The target was the UPF0235 protein Pan181_32710 from Aeoliella.

Target sequence: MLDLEIQGDAVLLPVKARAGGRVNGATGVRQGALLVSVTQVAEKGKANKAIAAVLAKLLGCSKSQLDLVRGATSSEKVFLVSGVGVEAIQDRVKQILGDA

Starting binder sequence: SDALYDQLTWDNSDVFDKYAIQEDDSEEVIAIKLAVVSQALRSMYETAKAQGYSDEEIEASLREIVENQYPDDEEARNYLLAVVKEIVQ

A model of the two together, with the target as the first chain:
């Protein structure tokens, strides 16, 4: 289960990130965080930018609706998601990961 | 194996984020970061060995990790590949 937290009109989305991986994409949920792998390495925020792109595609939103609020240099990150509610985020994640 | 690679990369993703070599790092900073990463590779070997993986499987996974984390930095990549070879022997 994703540990989504409502903050005002937005949602805090916990992410566990893997930079320098084999593929780009959301691949699962672990300990309440969405697992996101990107092929970019962490140099100069390249991985963080690629993670935001993966999230935007997953959620069907623009990158401007995503703000990295914690974990710029940590694999444990939190994004503030504007304009996408908790239920919509959970539905999109379930769709990507299937019902396994 | 894919399972070992996945385990090691997810369990150690923080070290590769925190100690990523930046373009403007001095040689002294690069050496420190490579030392930290080298120790992480040694710990990965010890963990995988304790779980029953063969030296061949571990070396293949560690080599792939180094290649994927240092795709454009041949000097760092070659240094760490030599470290991997030393760890497994």
């Amino acid at each position: 289960m994703l540990d989504l937290e409502i903050q005002g009109d937005a949602v805090l989305l916990p992410v566990k990130a893997r930079a320098g991986g084999r593929v780009n994409g959301a691949t699962g949920v672990r300990q309440g965080a969405l697992l996101v792998s990107v092929t970019q390495v962490a140099e100069k925020g390249k991985a963080n930018k690629a993670i935001a792109a993966v999230l935007a595609k997953l959620l069907g939103c623009s990158k401007s609706q995503l703000d990295l609020v914690r974990g710029a240099t940590s694999s444990e990150k939190v994004f503030l998601v504007s304009g996408v509610g908790v239920e919509a985020i959970q539905d999109r994640v379930k769709q990507i990961l299937g019902d396994a | 194996s894919d399972a070992l690679y996945d385990q090691l990369t997810w369990d150690n993703s923080d070290v590769f984020d925190k100690y990523a070599i930046q373009e403007d790092d001095s040689e002294e900073v690069i050496a420190i970061k490579l030392a930290v990463v080298s120790q992480a590779l040694r710990s990965m070997y010890e963990t995988a060995k304790a779980q029953g993986y063969s030296d061949e499987e571990i070396e293949a996974s560690l080599r792939e990790i180094v290649e994927n984390q240092y795709p454009d930095d041949e000097e760092a990549r070659n240094y760490l590949l030599a470290v991997v070879k030393e760890i497994v022997q």

Every structure and binding outcome described here was computed, not measured in an experiment.

The starting design was the first template, the best design so far against which each variant was compared. It received D17->I + Q69->F. Binder D17, in helix 1, lay against target T73 and S74 and formed a salt bridge with K77, while binder Q69, in helix 3, hydrogen-bonded to the target's A19 backbone. This variant was predicted to be a far worse binder than the template. It could not be placed reliably on the target, so the loss of polar contacts was only a possible cause.

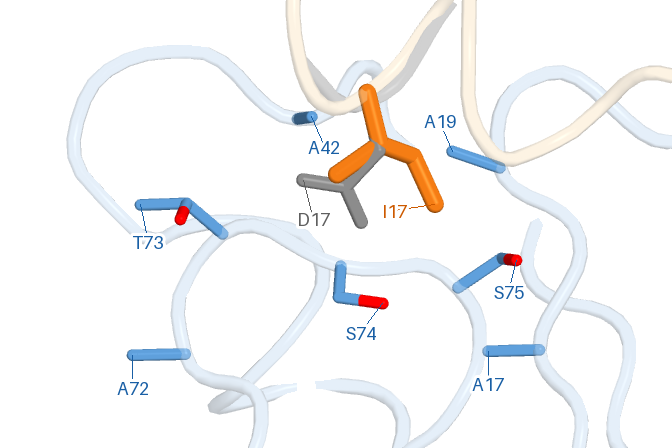
D17->I beside target A17, A19, A42 and T73 to S75, with the old side chain gray, the new one orange and target residues blue. Here and below, any dashes link polar atoms that lie close in one sampled model; the discussion ignores those that don't recur across predictions.

In D14->F + N68->H, binder D14 had hydrogen-bonded to target S74 and S75, while N68 only grazed target G20, R22 and V41. The predictions indicated that the pair may render the binder far less potent. Again no dependable binding arrangement emerged. Phenylalanine could not reproduce aspartate's hydrogen bonds to the serines, a plausible cost, though the histidine may also have contributed.

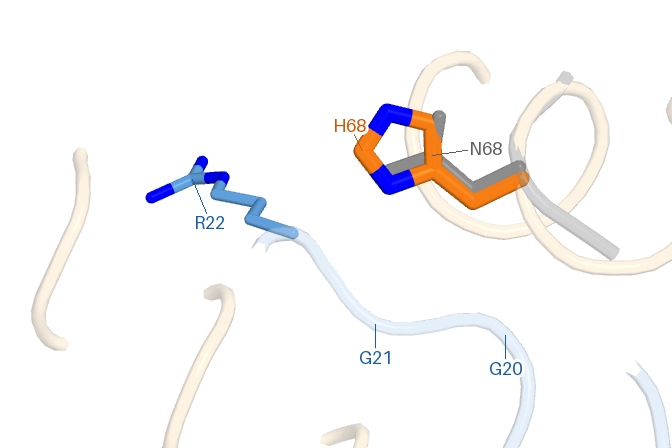
N68->H near target G20, G21 and R22.

D2->E + D6->N altered the start of helix 1, where binder D2 and D6 formed salt bridges with target R22 and R18, respectively. The model suggested that this left affinity lower than before. E2 scarcely reached R22, and N6 kept only a hydrogen bond to R18. Weaker charge pairing with the arginines probably explained the decline.

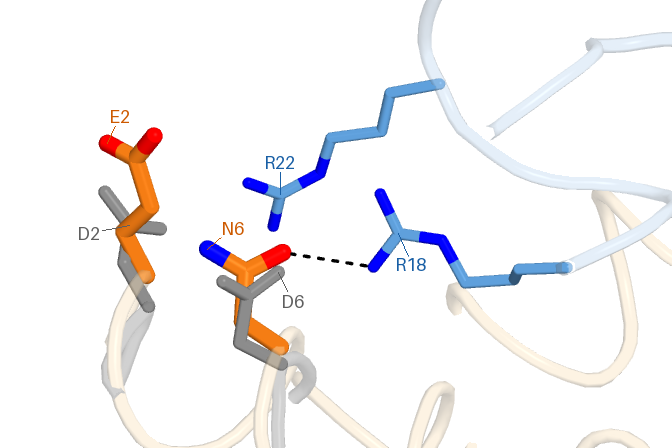
D2->E + D6->N with target R18 and R22.

D17->F on its own replaced the binder aspartate that touched target T73 and S74 and paired with K77. The binder's predicted grip was thereby tightened, and this became the template. The ring nestled among target A17, R18, A19, A42, A47, S74, S75 and K77. Binder Y5 and K18 gained hydrogen bonds to the backbones of target G20 and T73, respectively, although binder Q22 lost its contacts with target E43 and K44. Covering this alanine-rich patch was apparently worth more than the salt bridge.

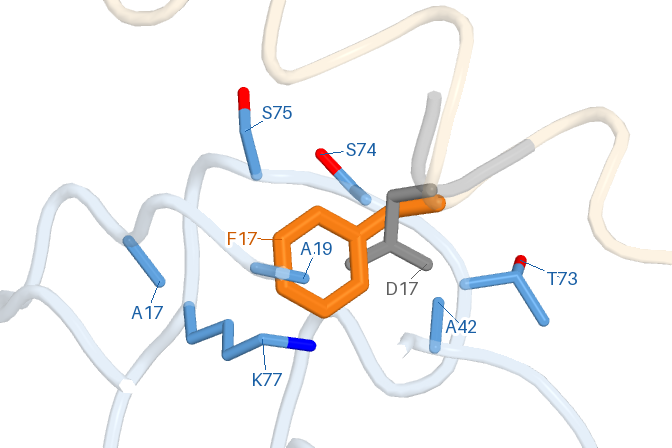
D17->F among target A17, A19, A42, T73 to S75 and K77.

I21->M + Q69->P changed a binder loop residue that brushed target E43 and K44, along with the glutamine bonded to the target's A19 backbone. The resulting sequence was predicted to bind more loosely. M21 rested against E43 and made a backbone hydrogen bond with K44, but P69 only skimmed V41 and E43, and binder W10, S13 and D14 each lost some packing. Proline may have both removed an anchor and disturbed helix 3, though its effect was not isolated.

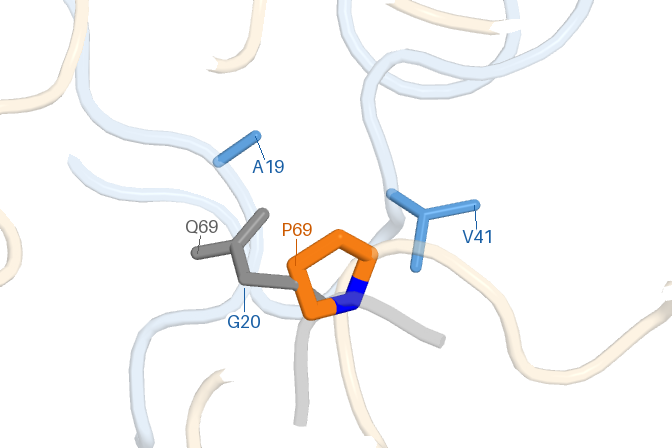
Q69->P near target A19, G20 and V41.

E64->L removed the helix 3 glutamate that formed a salt bridge with target R22. The variant was predicted to be about as good a binder as the template, which was kept. L64 found no lasting contact, and binder D6 took over from D2 in pairing with R22. Having several acids nearby seemed to make this one dispensable.

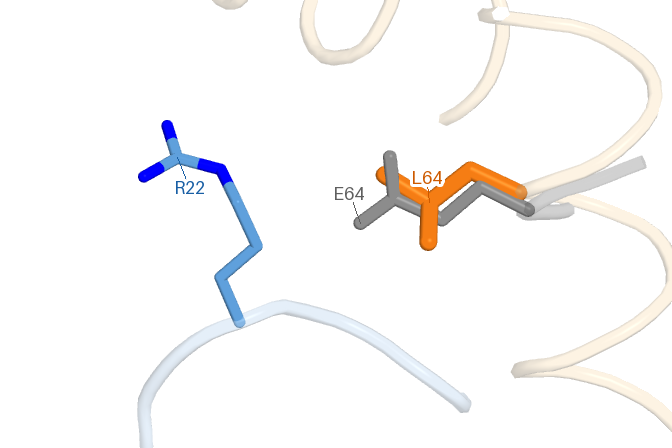
E64->L beside target R22.

K18->P fell in helix 1, where the backbone of binder K18 hydrogen-bonded to that of target T73. By prediction, it may render the binder far less potent than the template. P18 hardly touched T73, binder D14 lost hydrogen bonds to target S74 and the S75 backbone, and binder S13 stopped packing against target R18. Proline has no backbone NH and fits poorly within a helix, so it probably distorted this whole stretch.

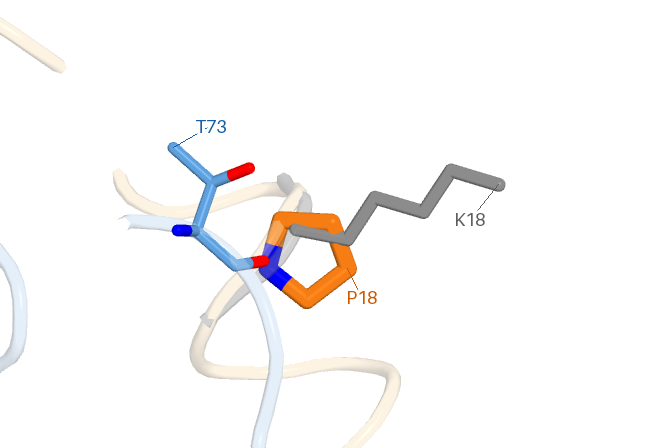
K18->P beside target T73.

F17->M + P71->R exchanged the binder's ring in the alanine-rich patch and a loop proline resting on target V41. The model put affinity lower than before. M17 kept much of the ring's footprint but missed target A42 and A47, while R71 traded V41 for a hydrogen bond to the target's T39 backbone. Either loss of nonpolar contact could have been responsible.

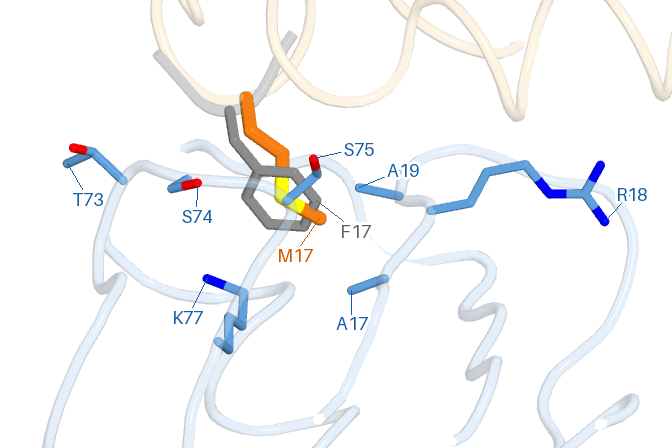
F17->M among target A17 to A19, T73 to S75 and K77.

K18->R substituted another basic residue at the binder position whose backbone bonded to target T73. The predicted grip stayed about as it was, and the template was unchanged. The backbone hydrogen bond survived. Set beside the proline result, this suggested that main-chain geometry mattered more here than the side chain.

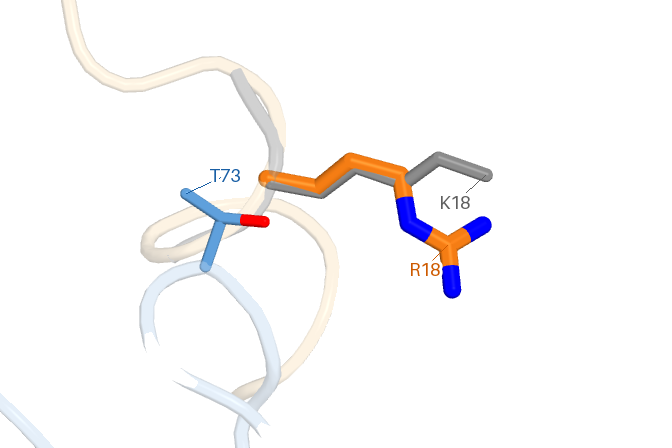
K18->R beside target T73.

D6->N + T9->R changed two binder residues that held target R18, D6 through a salt bridge and T9 through packing and a hydrogen bond. This sequence was predicted to bind far more loosely. N6 still hydrogen-bonded to R18, and R9 lay against it and reached the backbone of target A19 and G20, but binder Y5 lost its bond to G20. Removing a negative charge while adding a positive one beside the target's arginine was probably unfavorable.

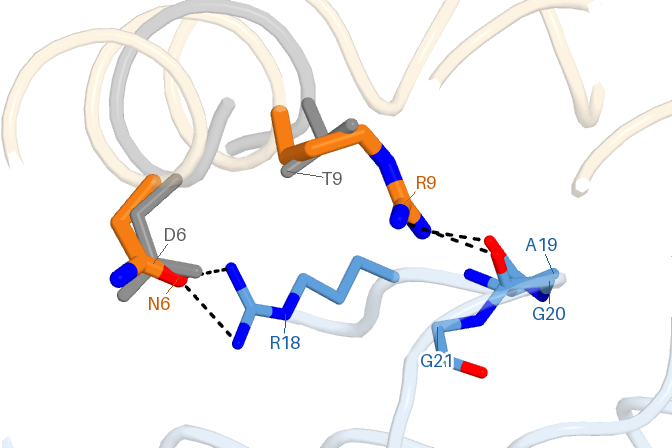
D6->N + T9->R near target R18, A19, G20 and G21.

D6->F + F17->I replaced both the binder's acidic partner for target R18 and the ring in the alanine-rich patch. The variant came out as a far worse predicted binder. F6 made no stable contact, and I17 reached target T73 but lost R18, A47 and K77. Binder Y5 and K18 also lost their hydrogen bonds to the target backbone, and P71 left target V41. The missing salt bridge and the shorter, branched side chain at 17 may both have hurt.

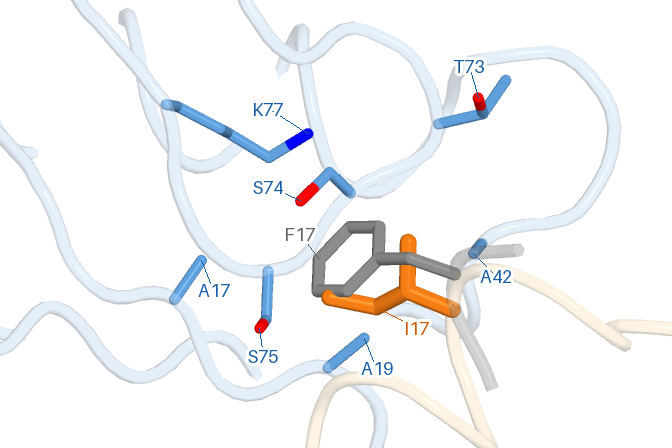
F17->I among target A17, A19, A42, T73 to S75 and K77.

D14->E + D73->N lengthened the binder acid bonded to target S74 and S75 and neutralized a binder loop residue with no persistent target contact. The calculations indicated that this may render the binder more potent, and both mutations entered the template. E14 preserved the hydrogen bonds and lay against S74, whereas N73 remained out of contact. The longer acid may have suited the serine loop better, but an indirect effect of N73 could not be excluded.

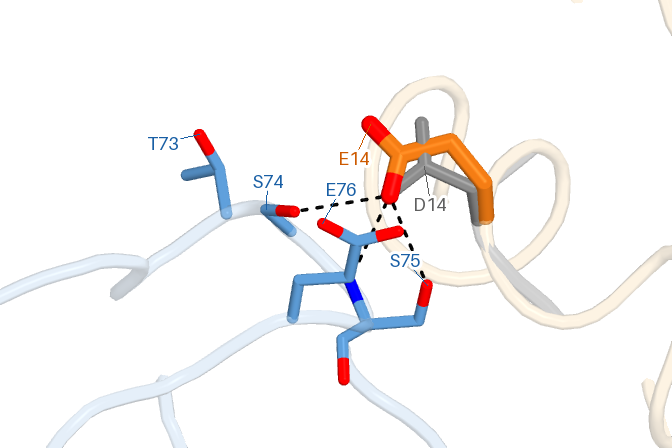
D14->E beside target T73, S74, S75 and E76.

D2->N removed the charge from a binder residue salt-bridged to target R22. The model left affinity roughly where it was, so the mutation was not kept. N2 hydrogen-bonded to R22 instead. As with binder E64, the charge appeared expendable, perhaps because the other acid remained available.

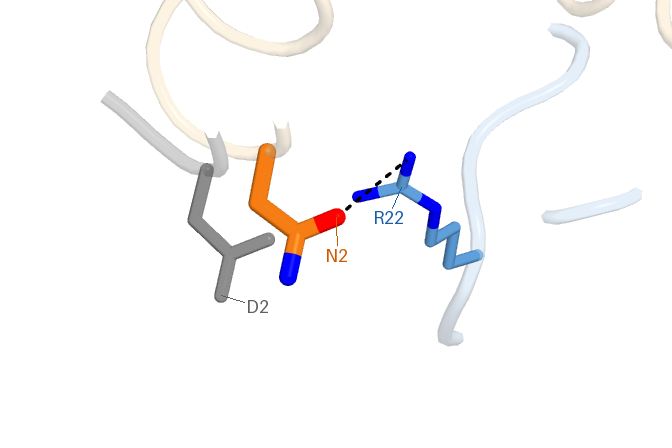
D2->N beside target R22.

K18->A + Q22->E came next. In this template, binder K18 only grazed target T73, and binder Q22, in the loop after helix 1, again hydrogen-bonded to the target's K44 backbone. The predicted grip was tightened, and the pair was carried forward. Binder A18 restored the backbone bond with T73, while E22 kept the K44 bond and also rested against target E43. Alanine's preference for helices may have helped, as may a more negative binder facing a largely basic site, but neither mutation was tested alone.

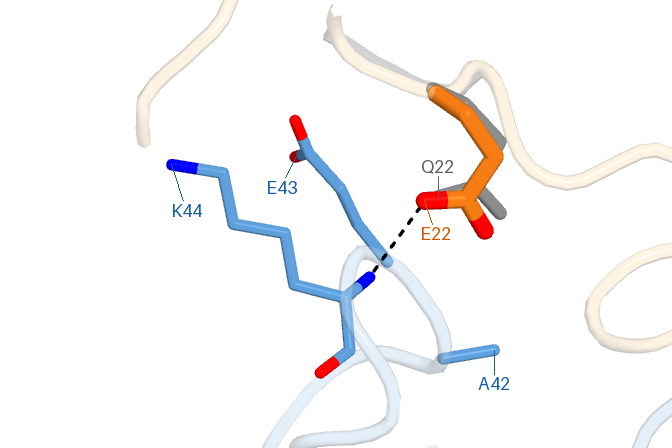
Q22->E beside target A42, E43 and K44.

E14->D + E23->M shortened the binder acid at target S74 and S75 and replaced a loop glutamate that lay along target K44 in a salt bridge. The sequence was predicted to bind more loosely than the template. D14 kept the hydrogen bonds but lost the packing against S74, and M23 made only glancing contact with E43 and K44. Binder E22 also sat close to the like-charged target E43. The lost salt bridge and the shorter acid were both plausible causes.

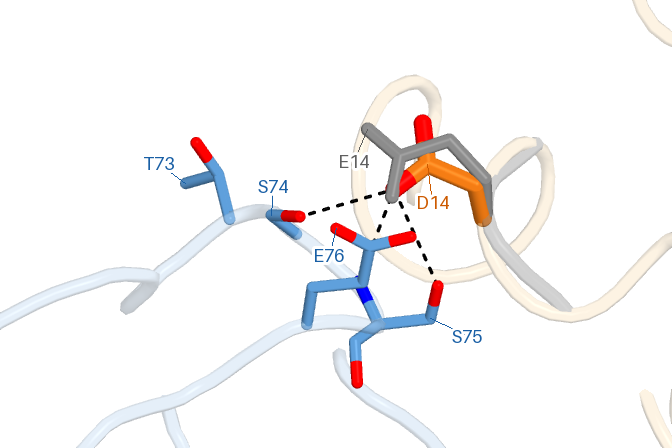
E14->D beside target T73, S74, S75 and E76.

W10->M + A20->G reduced two binder side chains. W10 spanned target strand residues K16, A17, R18, L35, V36 and S37, and A20 rested on target A42. The variant was predicted to be a far worse binder. M10 retained only R18, G20 merely brushed target E43, and binder S13 lost its bond to the target's A17 backbone. Losing the broad indole surface seemed the likeliest cause, although glycine may also have loosened the loop.

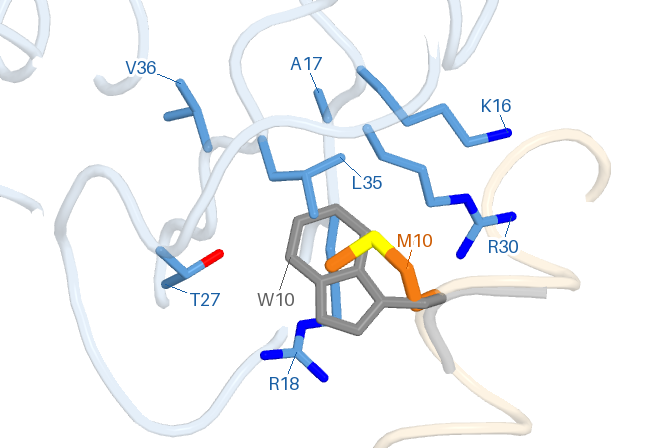
W10->M near target K16, A17, R18, T27, R30, L35 and V36.

T9->Y replaced the small binder residue that lay against target R18 and hydrogen-bonded to it. The prediction was that this may render the binder far less potent. Y9 still touched R18, but its hydrogen bond went to the target's A19 backbone. Binder Y5 and A18 lost their bonds to target G20 and T73, and binder E22 sat near the like-charged E43. Since the variant with arginine here had also broken the Y5 bond, bulk at position 9 probably displaced helix 1.

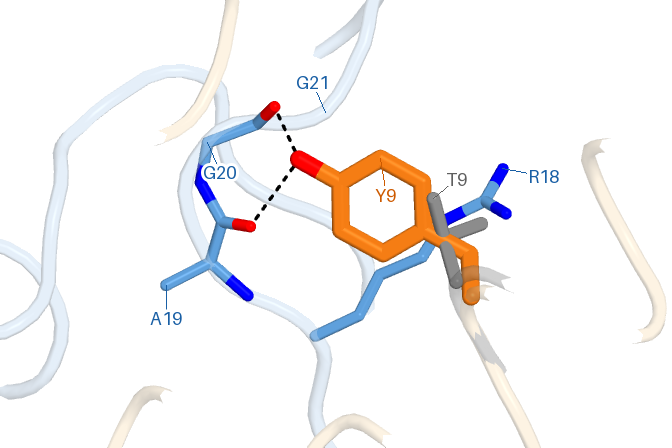
T9->Y near target R18, A19, G20 and G21.

The best design overall carried D14->E + D17->F + K18->A + Q22->E + D73->N. It was predicted to bind far better than the starting design, with a confidently modelled interface.

Final binder sequence: SDALYDQLTWDNSEVFFAYAIEEDDSEEVIAIKLAVVSQALRSMYETAKAQGYSDEEIEASLREIVENQYPDNEEARNYLLAVVKEIVQ

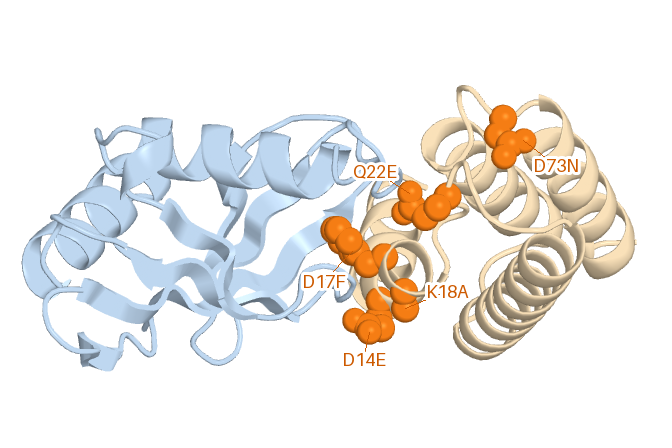
The final complex, with the target pale blue, the binder pale orange and side chains that differ from the start as orange spheres.

The predictions favored an interface carried by binder helix 1, with large aromatics at two positions: W10 across the target's strands and F17 in the patch lined by target A17, A19, A42 and A47. Around target R18, they favored an acid at binder position 6 and a small polar residue at 9. The target's S74 and S75 suited an acid at binder 14, glutamate in the best design, with binder S13 also bonding to S75. Binder position 18 accepted lysine, arginine or alanine, all compatible with a backbone bond to target T73.

Beyond that helix, the best design had glutamates at binder 22 and 23 facing target K44, and kept A20, Q69 and P71 against target A42, A19 and V41, respectively, though these were only changed in pairs. The charges at binder 2 and 64, facing target R22, could each be given up singly. The predictions argued most directly against proline at 18 and bulk at 9. On the evidence of paired mutations, they also disfavored neutralizing position 6, replacing either aromatic with an aliphatic side chain, and putting hydrophobic residues in place of the polar ones at 14, 23 and 69.